Substitutions in a minibinder against an Agaricomycetes glycopeptide

Target glycopeptide: MFTLFKLMSLASLAAIASAETHTIVLVNNCGFGTPTLLLPGNDLVSTGAPFTVNGPIRGAIAYLQTGGCGENGEGCTLVEATLLDGGSAADISLIPPHAFSVTSGFGFFDGCDGAGTDCTNSGCPMAFRQPDDTFAIVGCGAPSVNLAITFCD

Starting binder, 64 residues: MTLKEFKEANLEEFIKFMEEEPFKDYQTLSSQIEGDKLIITGKDKNGKERRVIMYEDGRLEEIK

Predicted complex (target, then binder):
């Protein structure tokens, strides 16, 4: 009897531990602009392609770059998202220096299907305008959940 | 957590709030402020809609 049984046990445990995966997809229906997805530290990770991580996605921001947005979406509608096993959340932010620019939204899929927000005008109800507007957050407890971020949907 | 602390929560603090009773059994969670109370709505893992009131002091009351 050789080490194969030991390797099989370790592989089984490792496979279970490494199951977390999240994808953010960006859907641009505006006919203009460039979807922009950043991680903390001005880390540009997508301009339209799906972004997948084997692990958590923390502190992601997204906006549609129209030539009028700052590097962190200043002047434009912001989507904020954190995707974790055990709980995920996302929101729309219009806290200055952010402001409504184009219809922007999000929806969870592959879990919590249908949970999301779509902000279609500068007065949309489910958006941060002050730091204490936490009612604008939508949460999802599904493991390995994915998120669609939409522009002009 | 009090209502004031909830209103000041960031996304990661909100996610930790979702791990508390009764919300750890919820698949989805959203909320709406009504006066000095928060109405928290979610679906559990069976797809049943659940509602909780959070009072200013953070006391929770589940409504059915």
């Amino acid at each position: 009897m050789f080490t194969l049984f030991k390797l099989m046990s370790l592989a089984s445990l490792a496979a279970i531990a490494s199951a977390e995966t999240h994808t953010i997809v960006l859907v641009n229906n505006c006919g203009f602009g460039t979807p922009t997805l950043l991680l903390p530290g001005n880390d540009l990770v997508s301009t339209g392609a799906p972004f997948t991580v084997n692990g958590p996605i923390r502190g992601a921001i997204a906006y549609l770059q129209t030539g009028g947005c700052g590097e962190n979406g200043e002047g434009c509608t912001l989507v904020e998202a954190t995707l974790l096993d055990g709980g995920s959340a996302a929101d729309i932010s219009l806290i200055p220096p952010h402001a409504f620019s184009v219809t922007s939204g999000f929806g969870f899929f592959d879990g919590c299907d249908g949970a999301g927000t779509d902000c279609t005008n500068s007065g949309c109800p489910m958006a941060f305008r002050q730091p204490d507007d936490t009612f604008a957050i939508v949460g999802c407890g599904a493991p390995s959940v994915n998120l669609a971020i939409t522009f002009c949907d | 957590m009090t209502l004031k602390e909830f209103k000041e929560a960031n996304l990661e603090e909100f996610i930790k709030f979702m791990e508390e009773e009764p919300f750890k059994d919820y698949q989805t969670l959203s909320s709406q402020i009504e006066g000095d109370k928060l109405i928290i709505t979610g679906k559990d893992k069976n797809g049943k809609e659940r509602r909780v009131i959070m009072y200013e002091d953070g006391r929770l009351e589940e409504i059915k």

The target's site spans strand residues within Glu80–Asp91 and Val138–Cys140, helical Thr134 and Phe135, and loop residues including Arg58 and Ile137. Below, residues numbered 58 or higher are the target's, and the rest are the binder's. All structures and effects on binding are computed rather than measured. Each mutant is made from the template, the best design so far.

1. Are F6S and I15Y likely to strengthen binding, given that Phe6 rests on target Thr134 and Ile15 on Thr82, Leu84 and Gly87–Ala89? No, the prediction is weaker binding. The mutant cannot be placed reliably; serine may be too small or tyrosine too bulky.

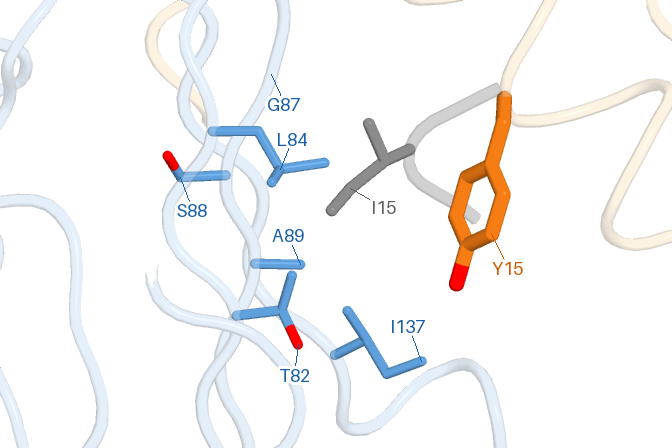
I15Y laid onto the template's pose, with the old side chain gray, the new one orange, and target residues including Thr82, Leu84 and Ala89 blue. These views use one predicted model apiece and draw its polar contacts as dashes; the text follows the consensus of the predictions, so the two can differ.

2. Glu8 grazes target Thr134, while Phe14 lies against Ala89 and Ile137. Does the E8F, F14L mutant hold on more tightly? Seemingly not; its predicted grip loosens greatly. No dependable complex emerges. Losing the aromatic ring is a plausible cause, though E8F may contribute.

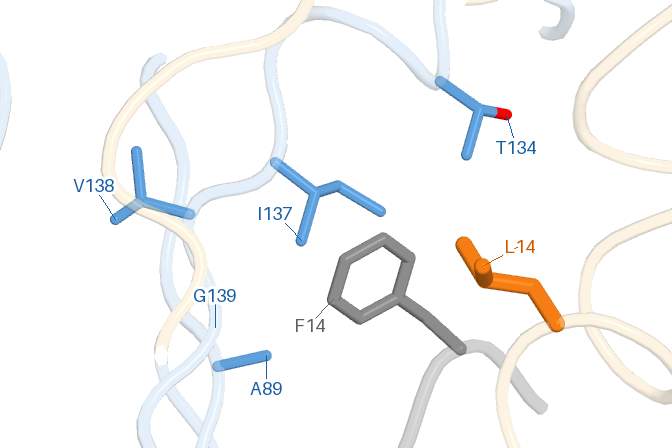
F14L laid onto the template's pose, near target Ala89 and Ile137.

3. Glu13 has no lasting target contact, and Tyr26, in a loop, only brushes Gly141. How does the E13D, Y26W mutant stack up against the template? Far ahead in predicted binding, and both substitutions are carried forward. Asp13 and Trp26 touch no more than their predecessors, so the contacts do not explain the gain.

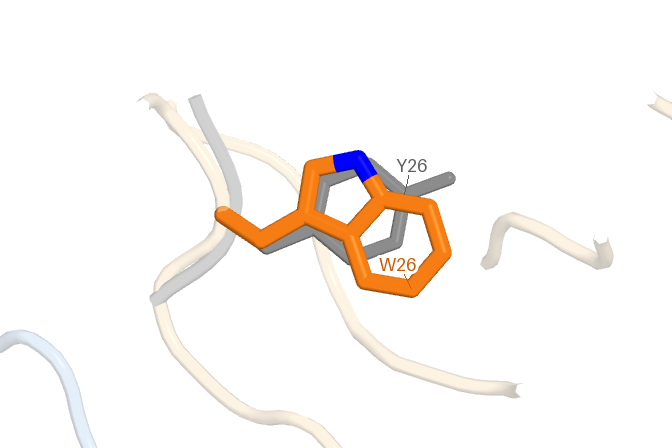
Y26W, with no target residue close enough to draw.

4. Glu12, in the binder's second helix, forms a salt bridge with target Arg58. What would you expect E12S to do to binding? It is predicted to weaken it greatly, leaving the binder's placement uncertain. Short, neutral serine cannot replace the charge pair, which probably helps anchor this helix.

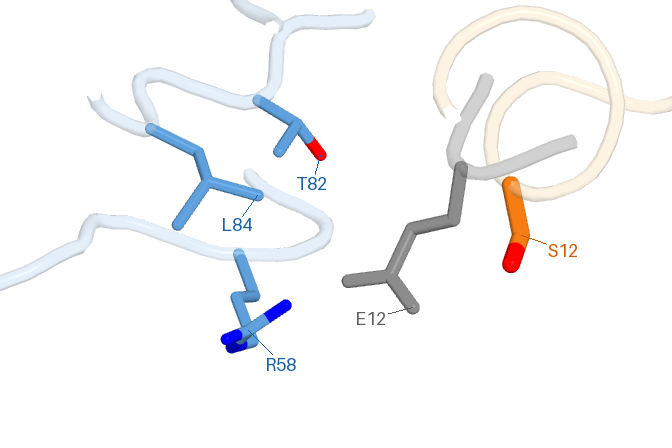
E12S beside target Arg58, Thr82 and Leu84.

5. Ala9 skims target Thr134, and Ile15 covers the patch around Leu84. Are A9M and I15K likely to strengthen binding? No, it is computed to be much weaker, with no trustworthy pose. A charge on that uncharged patch may be costly, but this pair alone cannot assign the blame.

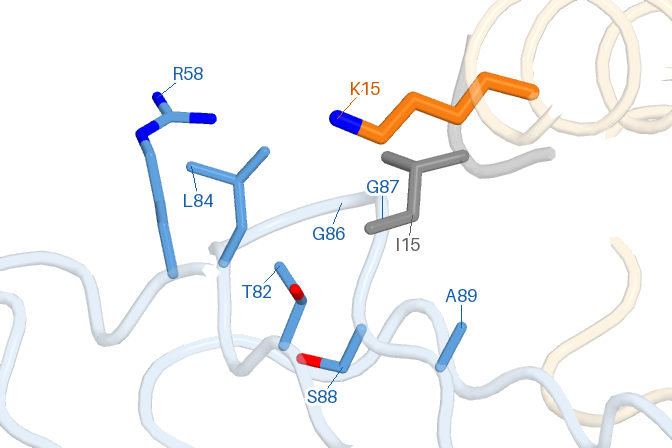
I15K among target Arg58, Thr82, Leu84 and Ala89.

6. Does a mutant with F14L and S30Y hold on more tightly, when Phe14 meets target Ala89 and Ile137 and Ser30 just reaches Ile137? Seemingly not; its modelled grip is far looser. Its placement is unresolved. A second loss involving Leu14 casts suspicion on that substitution without isolating it.

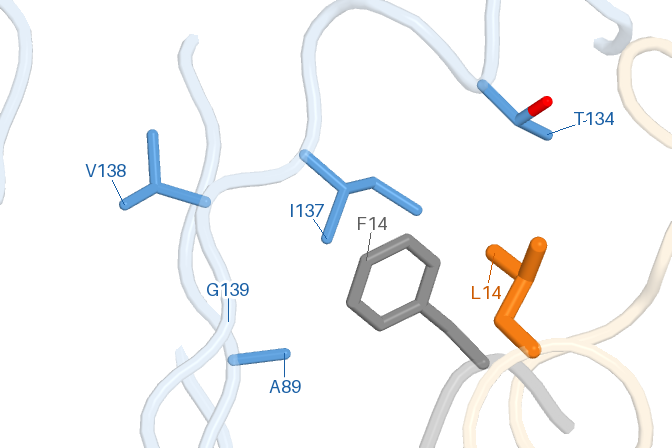
F14L facing target Ala89, Ile137 and Gly139.

7. How does I15K alone, replacing the isoleucine on target Thr82, Leu84 and Gly87–Ala89, compare with the template? Far behind in predicted binding, with no reliable complex. Lysine here is enough to produce a loss like that of mutant 5, probably because burying its charge strips away water without compensation.

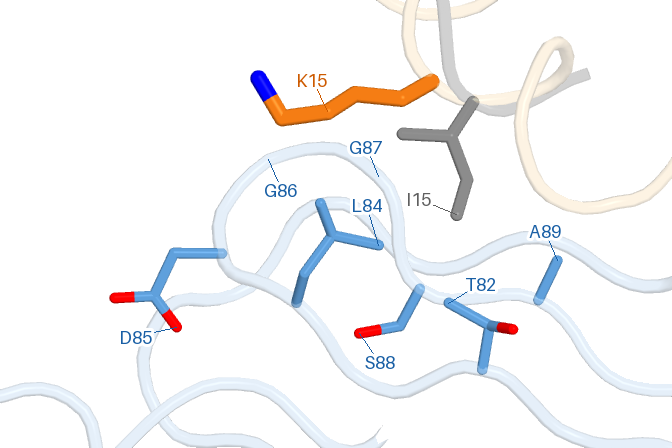
I15K over target Thr82 and Leu84–Ala89.

8. Glu19, in the second helix, lightly touches target Gly86. What should E19I do to binding, if anything? The prediction is a large weakening. Ile19 grazes Gly86 and Gly87, and Lys7 gains a backbone hydrogen bond to Thr134, but Ile15 loses Leu84 and Ser88. The branched side chain may nudge the helix off its seat.

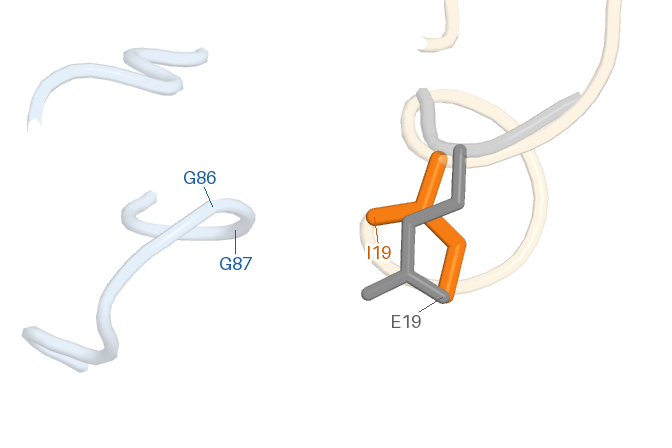
E19I next to target Gly86 and Gly87.

9. Phe14 sits on target Ala89 and Ile137, and Gln27 pairs backbone to backbone with Gly141. Are F14L and Q27E likely to improve binding? No, a steep drop is predicted, and no convincing pose results. Glutamate could in principle keep a backbone bond, so Leu14 is again the likelier cause.

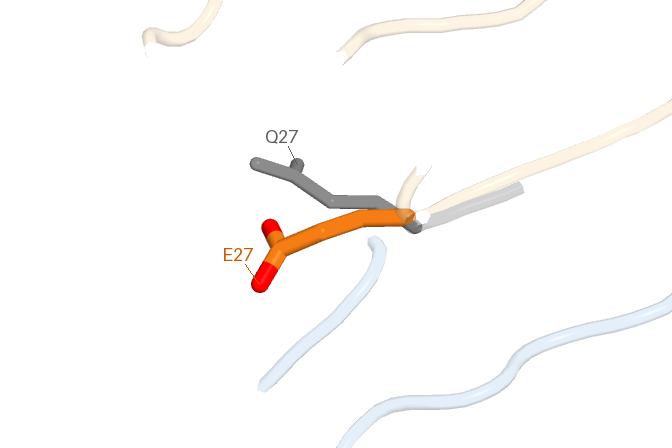
Q27E, with no target residue near enough to show.

10. Glu19 brushes target Gly86, while Ile33 leans on Phe135. Does the E19K, I33L mutant hold on more tightly? Yes, according to the prediction, and it becomes the template. Lys19 settles against Gly86, whereas Leu33 eases away from Phe135. Flexible lysine may fit where branched isoleucine does not, although neither substitution can be credited separately.

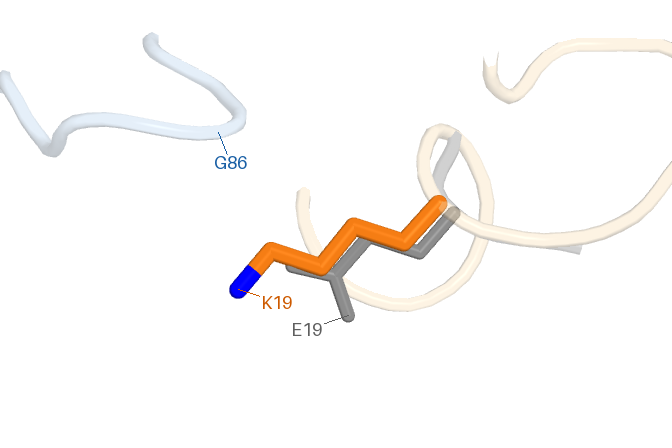
E19K beside target Gly86.

11. Ala9 has only a glancing contact with target Thr134, and Met18 lies across Gly139 and Cys140. Where does the A9Q, M18G mutant stand against the template? Far behind on computed binding, with no settled placement. Glycine removes the packing side chain and may destabilize the helix, though Gln9 could also matter.

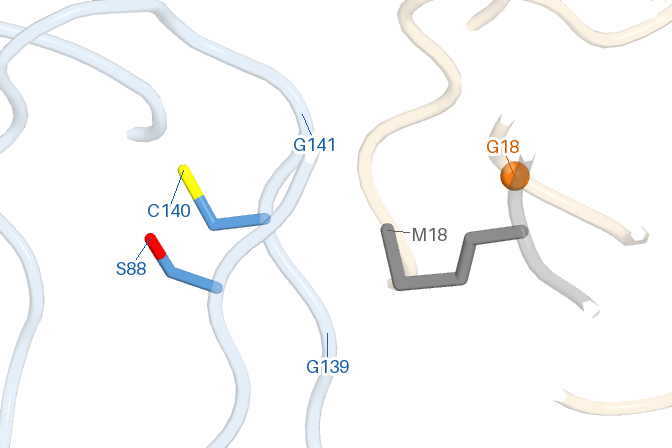
M18G laid onto the template's pose, near target Ser88 and Gly139–Gly141.

12. What would you expect from I15T, at the residue covering target Thr82, Leu84 and Gly87–Ala89? Binding is predicted to fall sharply. Thr15 retains only Gly87, which Met18 now also touches, and Phe14 loses a contact it has with Gly139 in this template. Threonine is branched like isoleucine, but seems too small and polar to cover the patch.

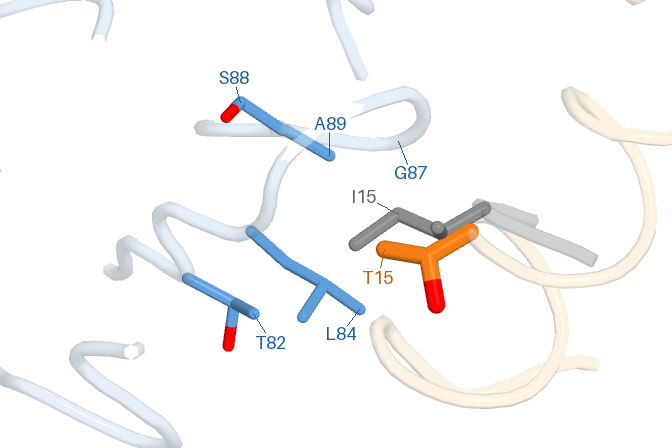
I15T with target Thr82, Leu84 and Gly87–Ala89.

13. Asn10, between the binder's helices, makes no steady contact with the target. Is N10D likely to strengthen binding? No, it is expected to weaken it. Asp10 also stays clear; Lys7 gains a backbone hydrogen bond to Thr134, but Leu11 loses Thr82. The added charge may shift the start of the second helix.

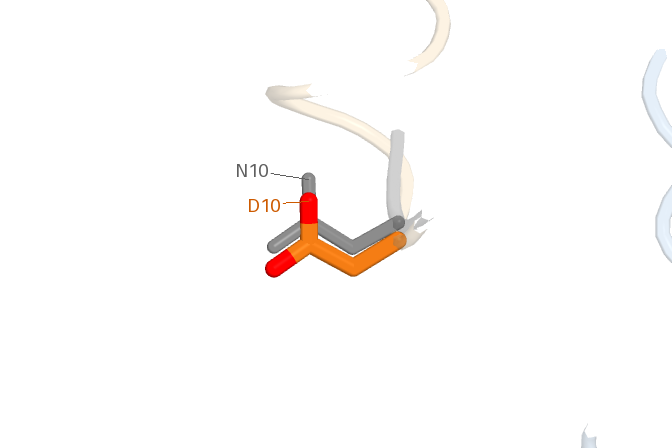
N10D, with no target residue within drawing range.

14. Ser31, on the binder's first strand, skims target Met126, Thr134 and Phe135. Does S31L tighten the hold? Seemingly not; the computed hold is far weaker, and the binder cannot be positioned with confidence. The space beside the target's helix may be too tight for leucine.

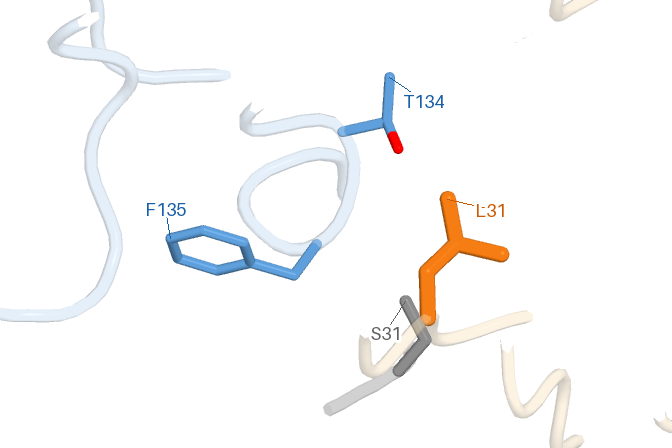
S31L near target Thr134 and Phe135.

15. Phe14 now contacts target Ala89, Ile137 and Gly139, and Thr28 contacts Cys112 and Ala115. How does the F14L, T28S mutant compare with the template? Far behind in predicted binding, without a dependable pose. Both substitutions trim nonpolar surface. Every Leu14 mutant fares badly, though each carries a second change.

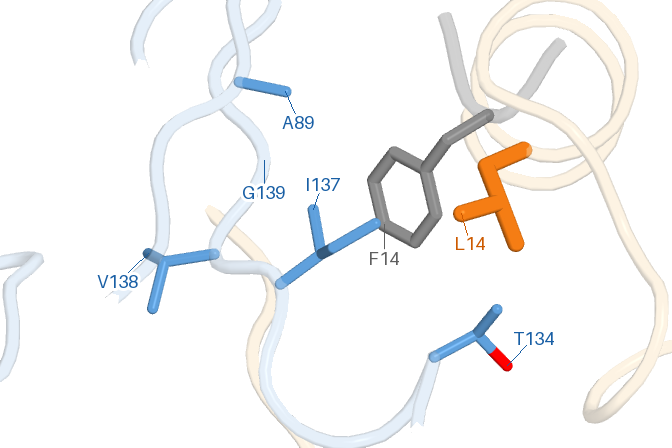
F14L opposite target Ala89, Ile137 and Gly139.

16. What would I15E do to binding, given the seat Ile15 has on target Leu84 and its neighbors? It is modelled to weaken it greatly, and no reliable complex forms. With both charges disfavored, the patch appears to need a nonpolar partner.

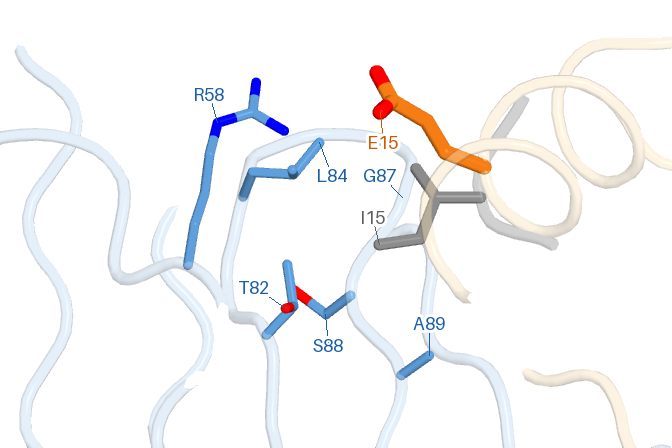
I15E among target Arg58, Thr82, Leu84 and Ala89.

17. Phe6 meets target Thr134 through packing and a backbone hydrogen bond, while Met18 covers Gly139 and Cys140. Are F6G and M18L likely to strengthen binding? No, a large loss is predicted, with the pose left uncertain. Glycine may loosen the first helix, and leucine may lack methionine's reach; their effects cannot be separated.

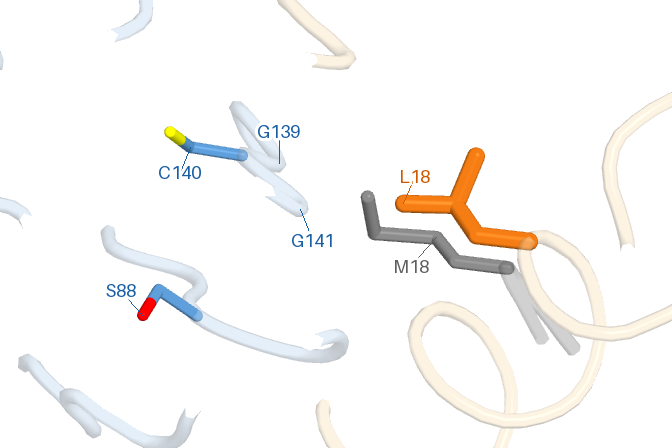
M18L beside target Ser88 and Gly139–Gly141.

18. Phe6 rests on target Thr134, and Leu29 shares a backbone hydrogen bond with Gly139. Does the F6L, L29I mutant grip more tightly? Seemingly not; its predicted grip is much looser. Ile29 keeps the bond and adds packing against Gly139, but Leu6 scarcely reaches Thr134, and Phe14 loses Ala89 and Gly139. The lost aromatic contacts may outweigh the addition.

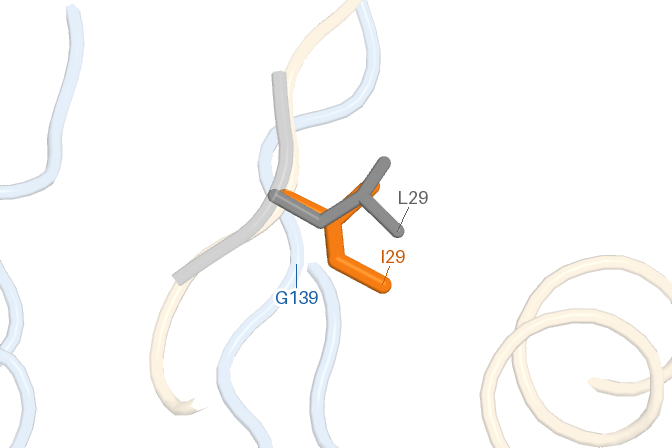
L29I against target Gly139.

19. How does A9M alone, at the loop residue grazing target Thr134, stack up against the template? Ahead in predicted binding, so it is kept. Met9 still only grazes Thr134, while Ser31 gains a hydrogen bond to the Phe135 backbone and Phe14 loses Ala89 and Gly139. The benefit seems indirect, and I15K probably masks it in mutant 5. Those same Phe14 losses are thus unlikely to explain mutant 18 by themselves.

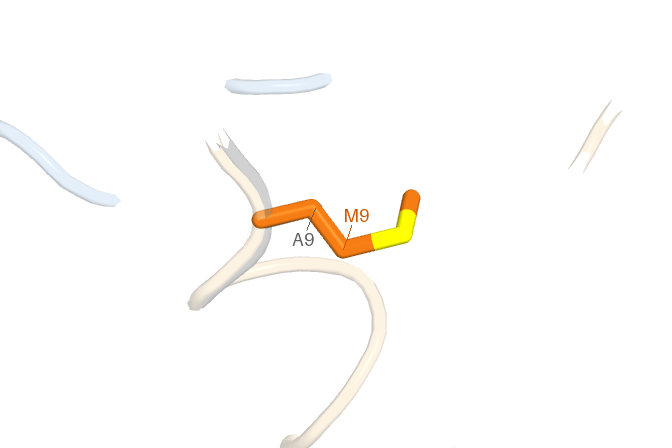
A9M, with no target residue close enough to appear.

The best design carries A9M, E13D, E19K, Y26W and I33L. Its interface is modelled with confidence, and its predicted binding is far better than that of the start.

Final binder: MTLKEFKEMNLEDFIKFMKEEPFKDWQTLSSQLEGDKLIITGKDKNGKERRVIMYEDGRLEEIK

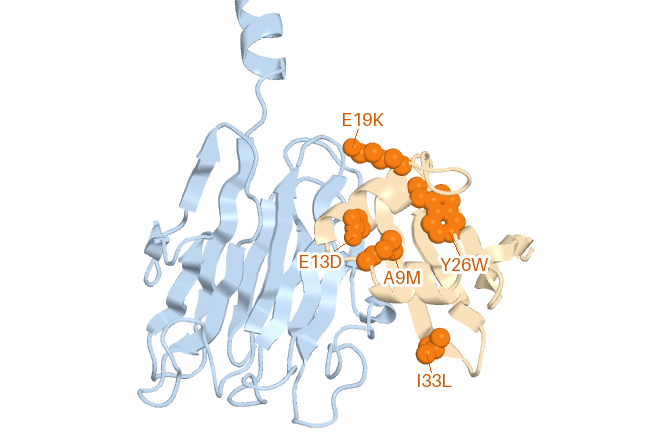
The final complex, with the target pale blue, the binder pale orange, and side chains that differ from the start as orange spheres.

Against this target, the predictions favor a nonpolar face on the binder's second helix: Leu11 on Glu80–Thr82, Ala89 and Ile137, Phe14 on Ile137, Ile15 on the Leu84 patch, and Met18 on Gly139 and Cys140. Single substitutions most clearly support a medium-sized hydrophobic residue at 15, an acid at 12 to pair with target Arg58, and a small polar residue at 31. Support for aromatic rings at 6 and 14 and methionine at 18 comes only from paired changes.

The favored design also keeps backbone bonds from Gln27 and Leu29 to target Gly141 and Gly139, with Thr28 on Cys112 and Ala115. At the margins, the predictions prefer Met9, Asp13 with Trp26, and Lys19 with Leu33, so positions with little contact still matter. They argue against charge or threonine at 15, serine at 12, leucine at 31, isoleucine at 19 and aspartate at 10.